The target was a carbohydrate sulfotransferase.

Target sequence: MQSEKCCPKFDPAPWQEKRFDWHDKLFVKDHVFTLFYMPITFGRTVKRMLKKLEASDATCQDNMILSDHTSKWNMDLYMAVDKPLKDAENVTFNGHMLSKVYEGPYKDTGKWCNDFETFAGEHKLNINQWFMWYTTCPKCAKKYGKNYVAILGKTNYLL

Starting minibinder sequence: RLRLLALAFFGAYAAMAQRLVAIYQERRRRGGDDDDLDEELEELEEEMEEAKKSYFKEYMKYFKQ

Computed backbone of the complex, before any changes:
């Protein structure tokens, strides 16, 4: 009876306190309408993106879904993909990336954002774009006993 | 302030997308027609709607303050 399909268990090691460069890393981009930062159309957007993945026989690499909270009214959503999708907004990421993984309840997200900024400063990096990677649903977090959130940043060197 | 509050509520809901992706990809691997996975997908979609309603309700309490 317990045939629950949980999120893939997240492995923090490749992303914990890492600096790396992306060269034409492929994503499909979509958007979510938000109401004062509250996502309204999130489920609809994810299903739309998944249908496009299926139509192109593509997969979501590393199960990576990045959220960029751009304004009170919009959140951009990026899904890492192994090939370009038909009828979709395909984008590539280039540049110096910083990542750090946090473990704990979602209420600590503010503390994690502050820490990530400090971490970037320790490396003399300015964060010009922030991405949140929410890795573990509540049900799966309860089952695994852990919840991870990764923060990724597009960076440049402080001048 | 409102941005940080939204992040706190959104995270749990957003993470359900990870499970949705996992179910969709497993369905494709199994050939697209699997009664157990279709049932899990329906359950997850109900859970996502419940989660959306729940945190919208909680979020509106803070917004009104």

All structures and binding effects described here were computed, and none was tested by experiment.

The first design was A12P/A17G/R19E. Binder A12 touched target Y106 and P138, A17 touched target F42 and V46, and R19 hydrogen-bonded to the target's K5 backbone and lay near K139. Predicted affinity held, and the starting sequence remained the baseline. P12 kept its partners, G17 only grazed the surface, and E19 met target C7. Relieving repulsion from K139 may have offset the lost contacts.

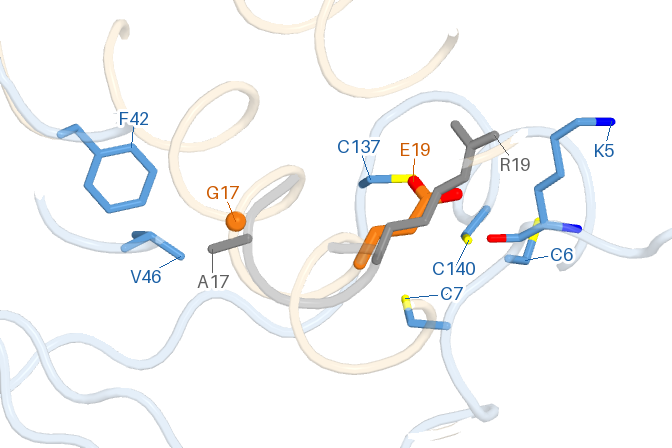
Close-up of R19E and A17G, with old side chains gray, new ones orange, and target residues, including K5, C7, F42 and V46, blue. Only one of the repeated predictions is pictured each time, with dashes for its possible hydrogen bonds; a bond that most other predictions lack is treated as absent in the text.

F10L/E40D/F56S changed binder F10, nestled among target P39, F42, H69, M75 and Y134; E40, bonded to the target backbone at E4 and K5; and F56, against target M38. The variant was predicted to bind worse and was dropped. It could not be placed reliably on the target. Shrinking two aromatic side chains plausibly cost nonpolar contact, though no single edit could be blamed.

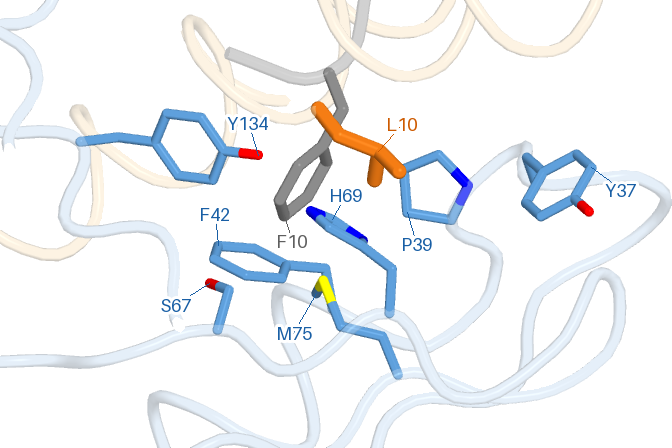
Close-up of F10L with target P39, F42, H69, M75 and Y134.

E40P altered only the binder glutamate that bonded to target E4 and K5. It was classed as affinity-reducing in the prediction and discarded. P40 made no lasting target contact. Proline cannot donate hydrogen bonds, lacks glutamate's carboxylate and tends to distort helices, any of which could have loosened this attachment.

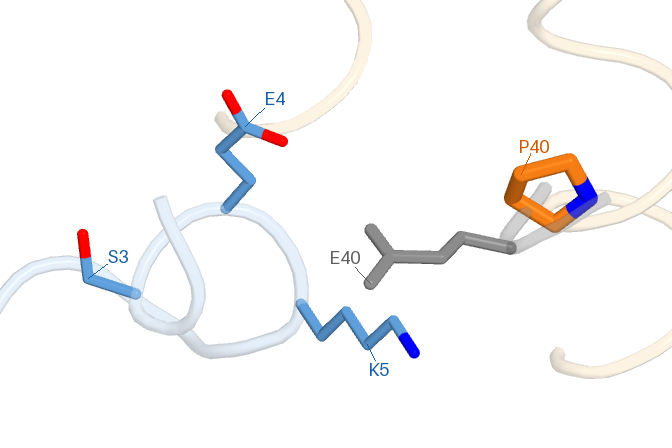
Close-up of E40P with target S3, E4 and K5.

In Q18N/L20M/I23M, binder Q18 had hydrogen-bonded to target N63, while L20 touched target L50 and I23 touched target K5. Applied to the baseline, these edits yielded an equivalent predicted binder and were not kept. N18 added bonds to the target backbone at Y134 and T135, M20 reached target K47, and M23 lost steady contact. The gains and losses may have balanced.

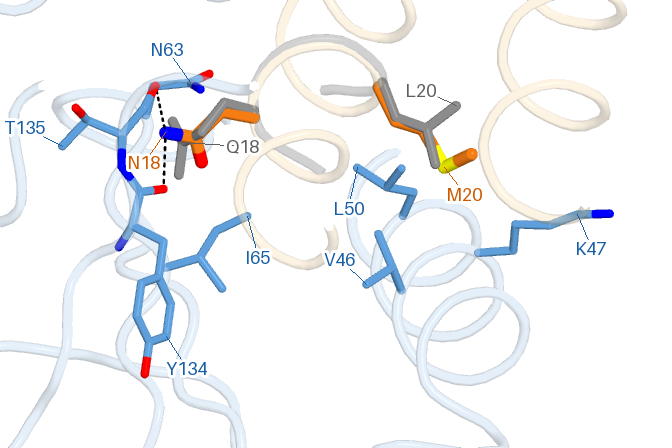
Close-up of Q18N and L20M with target K47, L50, N63, Y134 and T135.

Y13F/L20I/Y55H replaced binder residues lying against target F42, L50, and the M38–P39 pair, respectively. As a result, predicted affinity decreased, and the baseline stood. The model found no dependable binding arrangement, so contacts could not show whether the missing hydroxyl, the altered branching or the smaller, more polar ring mattered.

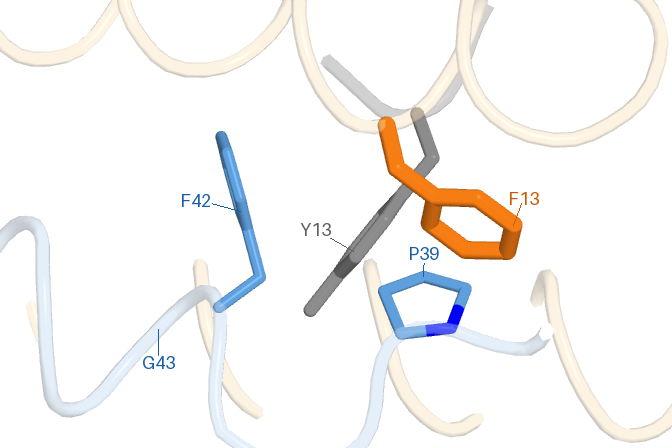
Close-up of Y13F with target P39, F42 and G43.

F10Y added a hydroxyl to the binder ring surrounded by target P39, F42, H69, M75 and Y134. This variant was expected to bind worse and was set aside. Its position on the target was uncertain. The largely nonpolar pocket may have offered the hydroxyl neither room nor a hydrogen-bonding partner.

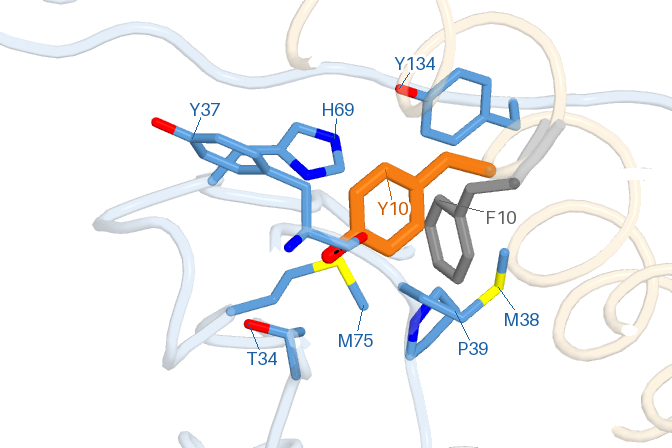
Close-up of F10Y with target P39, H69, M75 and Y134.

F63L shrank a residue near the binder's C-terminus that rested on target F36. The prediction classed it as affinity-neutral, leaving the baseline unchanged. L63 no longer held onto the target, suggesting that this peripheral aromatic contact contributed little.

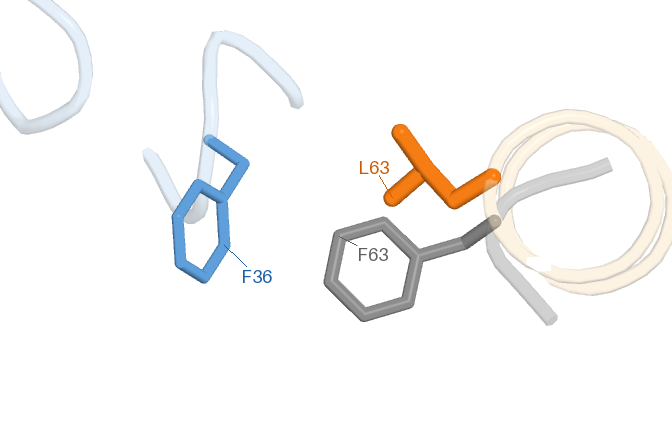
Close-up of F63L with target F36.

A22H enlarged an alanine in the binder's first helix that touched target P8. It yielded a tighter predicted binder and became the baseline. H22 retained P8 and also reached target K5. The ring probably covered a stretch of target loop that a methyl group had left open, although contacts shifted elsewhere too.

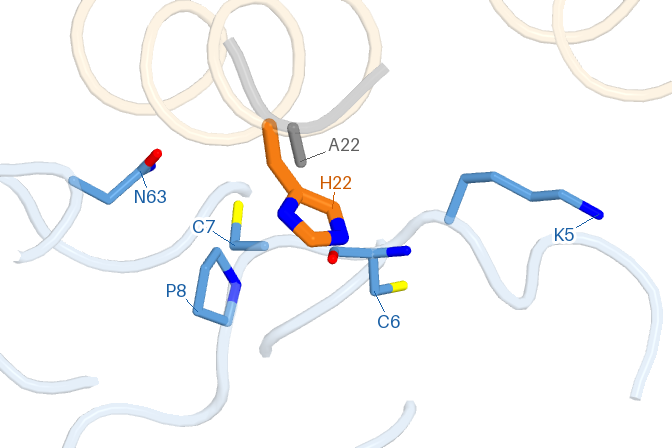
Close-up of A22H with target K5, C7 and P8.

Next came A14L, at a binder position facing target F42 and Y134. Computed affinity increased, and the edit joined H22 in the baseline. L14 kept both aromatic partners and added target P39 and M75. Leucine, which suits helices well, appeared to fill spare room in the nonpolar pocket that binder F10 had also contacted.

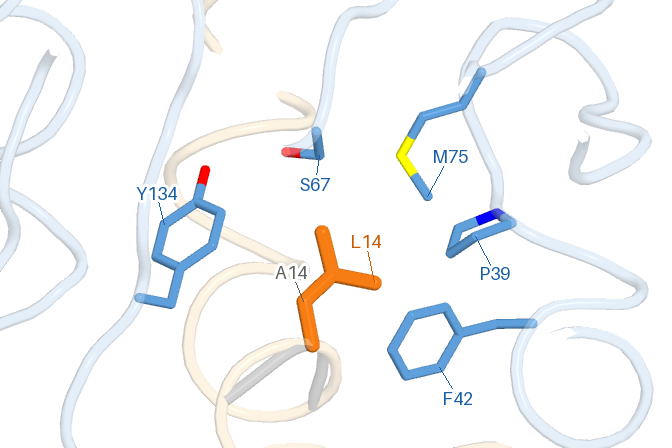
Close-up of A14L with target P39, F42, M75 and Y134.

R28M replaced a binder arginine that touched target E54, formed a salt bridge with D57 and bonded to the A58 backbone. The variant was predicted to bind about as well and was not adopted. M28 lay against E54 and D57 without those polar bonds, while binder R27 formed a salt bridge with E54, perhaps compensating.

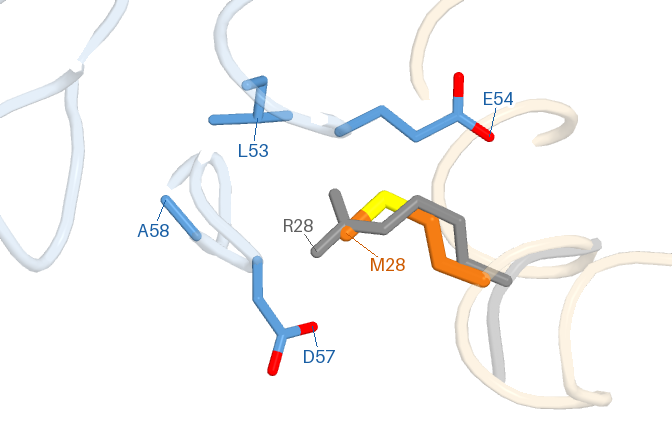
Close-up of R28M with target E54, D57 and A58.

V21L lengthened a binder side chain set among target L50, C60, N63 and I65. Its predicted effect was neutral, so valine stayed. L21 touched the same residues, suggesting that the site accepted an extra carbon but had little more surface to offer.

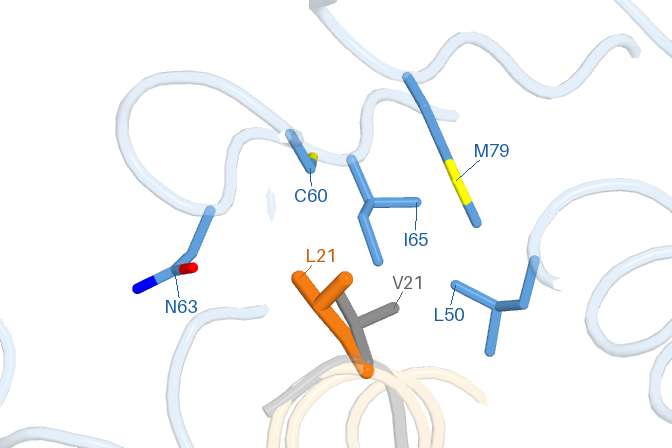
Close-up of V21L with target L50, C60, N63 and I65.

L14I/E47Y/F63A changed binder L14 in the nonpolar pocket, E47 in its salt bridge with target K139, and F63 against target F36. Together they yielded a far looser predicted binder and were rejected. I14 missed target P39, Y47 traded the salt bridge for contact with target P138, and A63 had no stable partner. Since F63L had shed its contact harmlessly, poorer pocket fit and the lost charge pair were likelier causes, though neither was isolated.

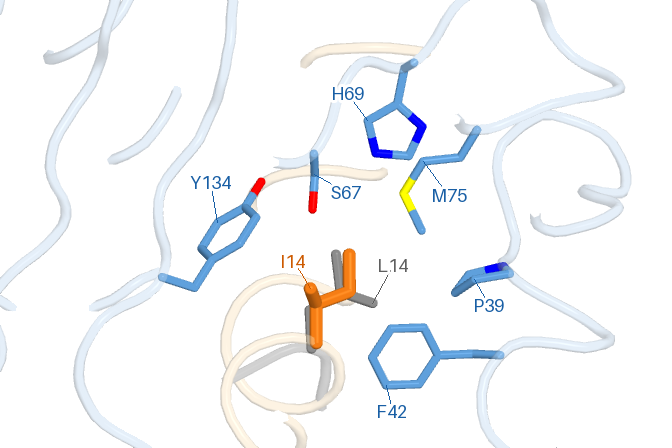
Close-up of L14I with target P39, F42, M75 and Y134.

G11A added a methyl where the binder only skimmed target Y106 and Y134. Predicted affinity held, and the baseline kept glycine. A11 settled against both tyrosines, so there seemed to be room for it, but the added contact was perhaps too small to matter.

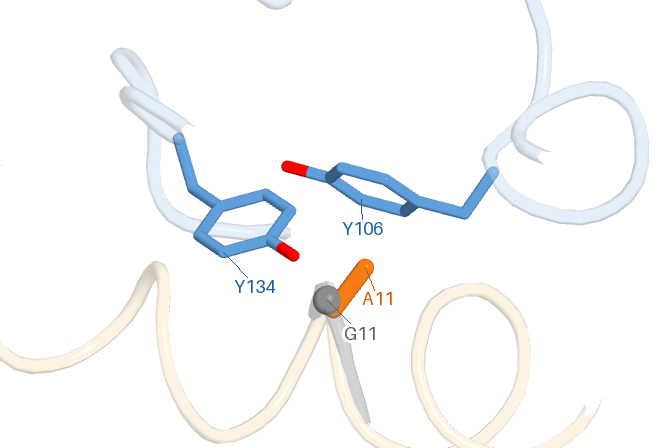
Close-up of G11A with target Y106 and Y134.

K52E reversed the charge of a lysine in the binder's second helix that leaned on target I40 and bonded to its backbone. The variant was modelled to bind about as well and was not retained. E52 scarcely reached I40, implying that the lysine's bond was dispensable.

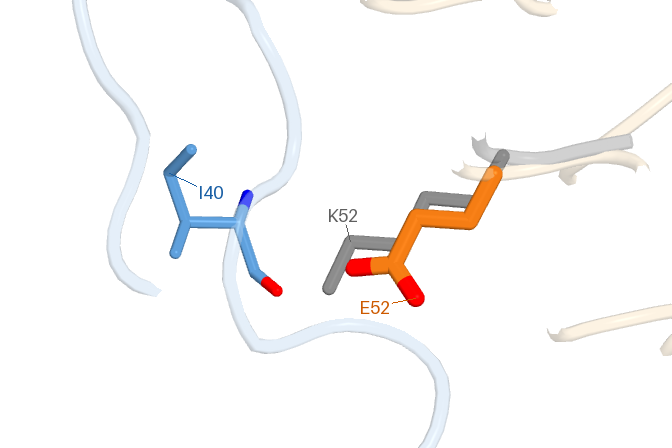
Close-up of K52E with target I40.

L7M/A12P/R28M combined edits at binder L7, which touched target H69 and T109; A12, against target Y106 and P138; and R28, paired with target D57. The set was predicted to enhance affinity and became the baseline. M7 additionally reached target M132, P12 retained only Y106, and binder R27 again paired with target E54. R28M alone had been neutral, as had an earlier set containing A12P. Methionine's flexible reach at position 7 was therefore a plausible contributor, but the gain could have required the combination.

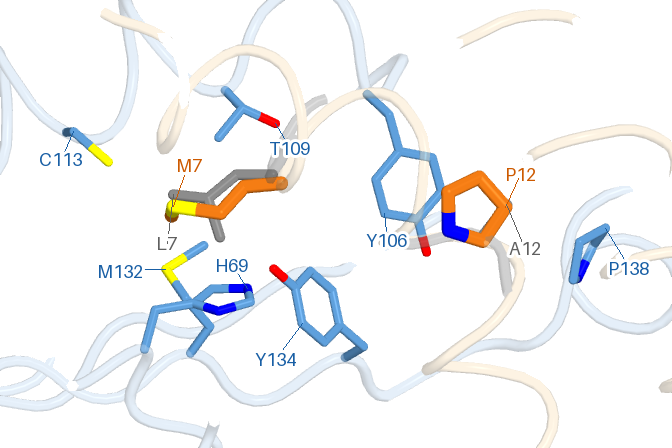
Close-up of L7M and A12P with target H69, Y106, T109 and M132.

G11A/R19E/L20Y involved binder G11, close to target Y106 and Y134; R19, touching target C137 and C140 near the like-charged K139; and L20, against target V46. It yielded a binder predicted to match the baseline, which stayed in place. A11 met both tyrosines, E19 formed a salt bridge with K139, and Y20 shifted to target L50. Contacts lost elsewhere may have offset these attractive changes.

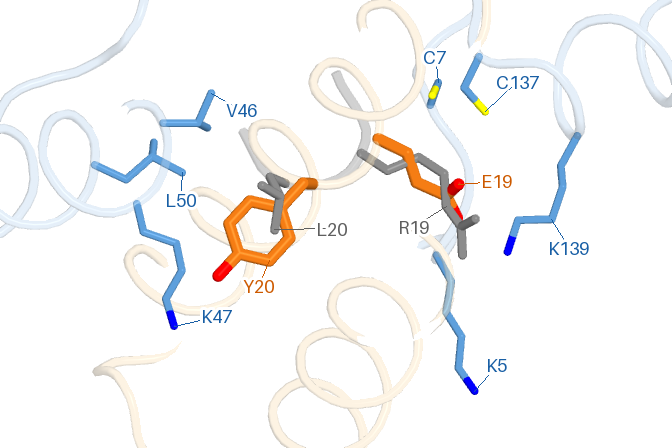
Close-up of R19E and L20Y with target V46, L50, C137 and K139.

The best design carried L7M/A12P/A14L/A22H/R28M. It was predicted to bind far better than the starting sequence, with a confidently modelled interface.

Final sequence: RLRLLAMAFFGPYLAMAQRLVHIYQERMRRGGDDDDLDEELEELEEEMEEAKKSYFKEYMKYFKQ

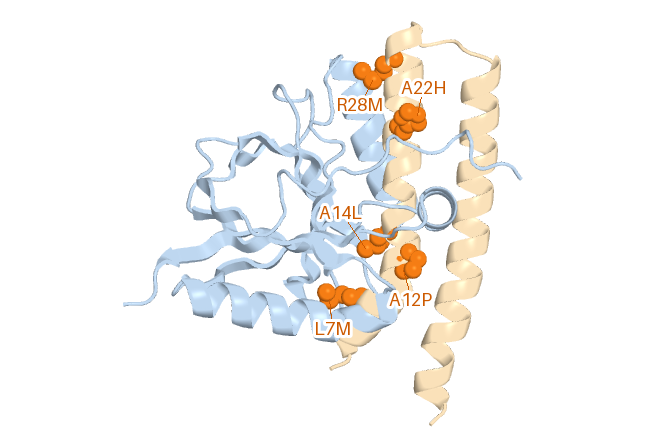
The whole final complex, with the target pale blue, the binder pale orange, and side chains that differ from the start as orange spheres.

For this target, the predictions favor a first helix that fits nonpolar side chains closely to the surface. Binder position 14 wants leucine against target P39, F42, M75 and Y134, with phenylalanine nearby at 10. Position 22 benefits from histidine along the target loop around P8. Methionine at 7, reaching target M132, is favored with less certainty, alongside P12 and M28. Valine or leucine serves at 21. On the second helix, the predictions support keeping glutamate at 40 beside target K5 and, more tentatively, at 47 beside target K139.

They argue against tyrosine at 10 and proline at 40, and suggest caution with isoleucine at 14 or with replacing binder Y13, Y55 and F56, all tried only in combinations. Binder positions 11, 19, 28, 52 and 63 appear more forgiving, and an extra hydrogen bond or salt bridge should not be assumed to tighten predicted binding.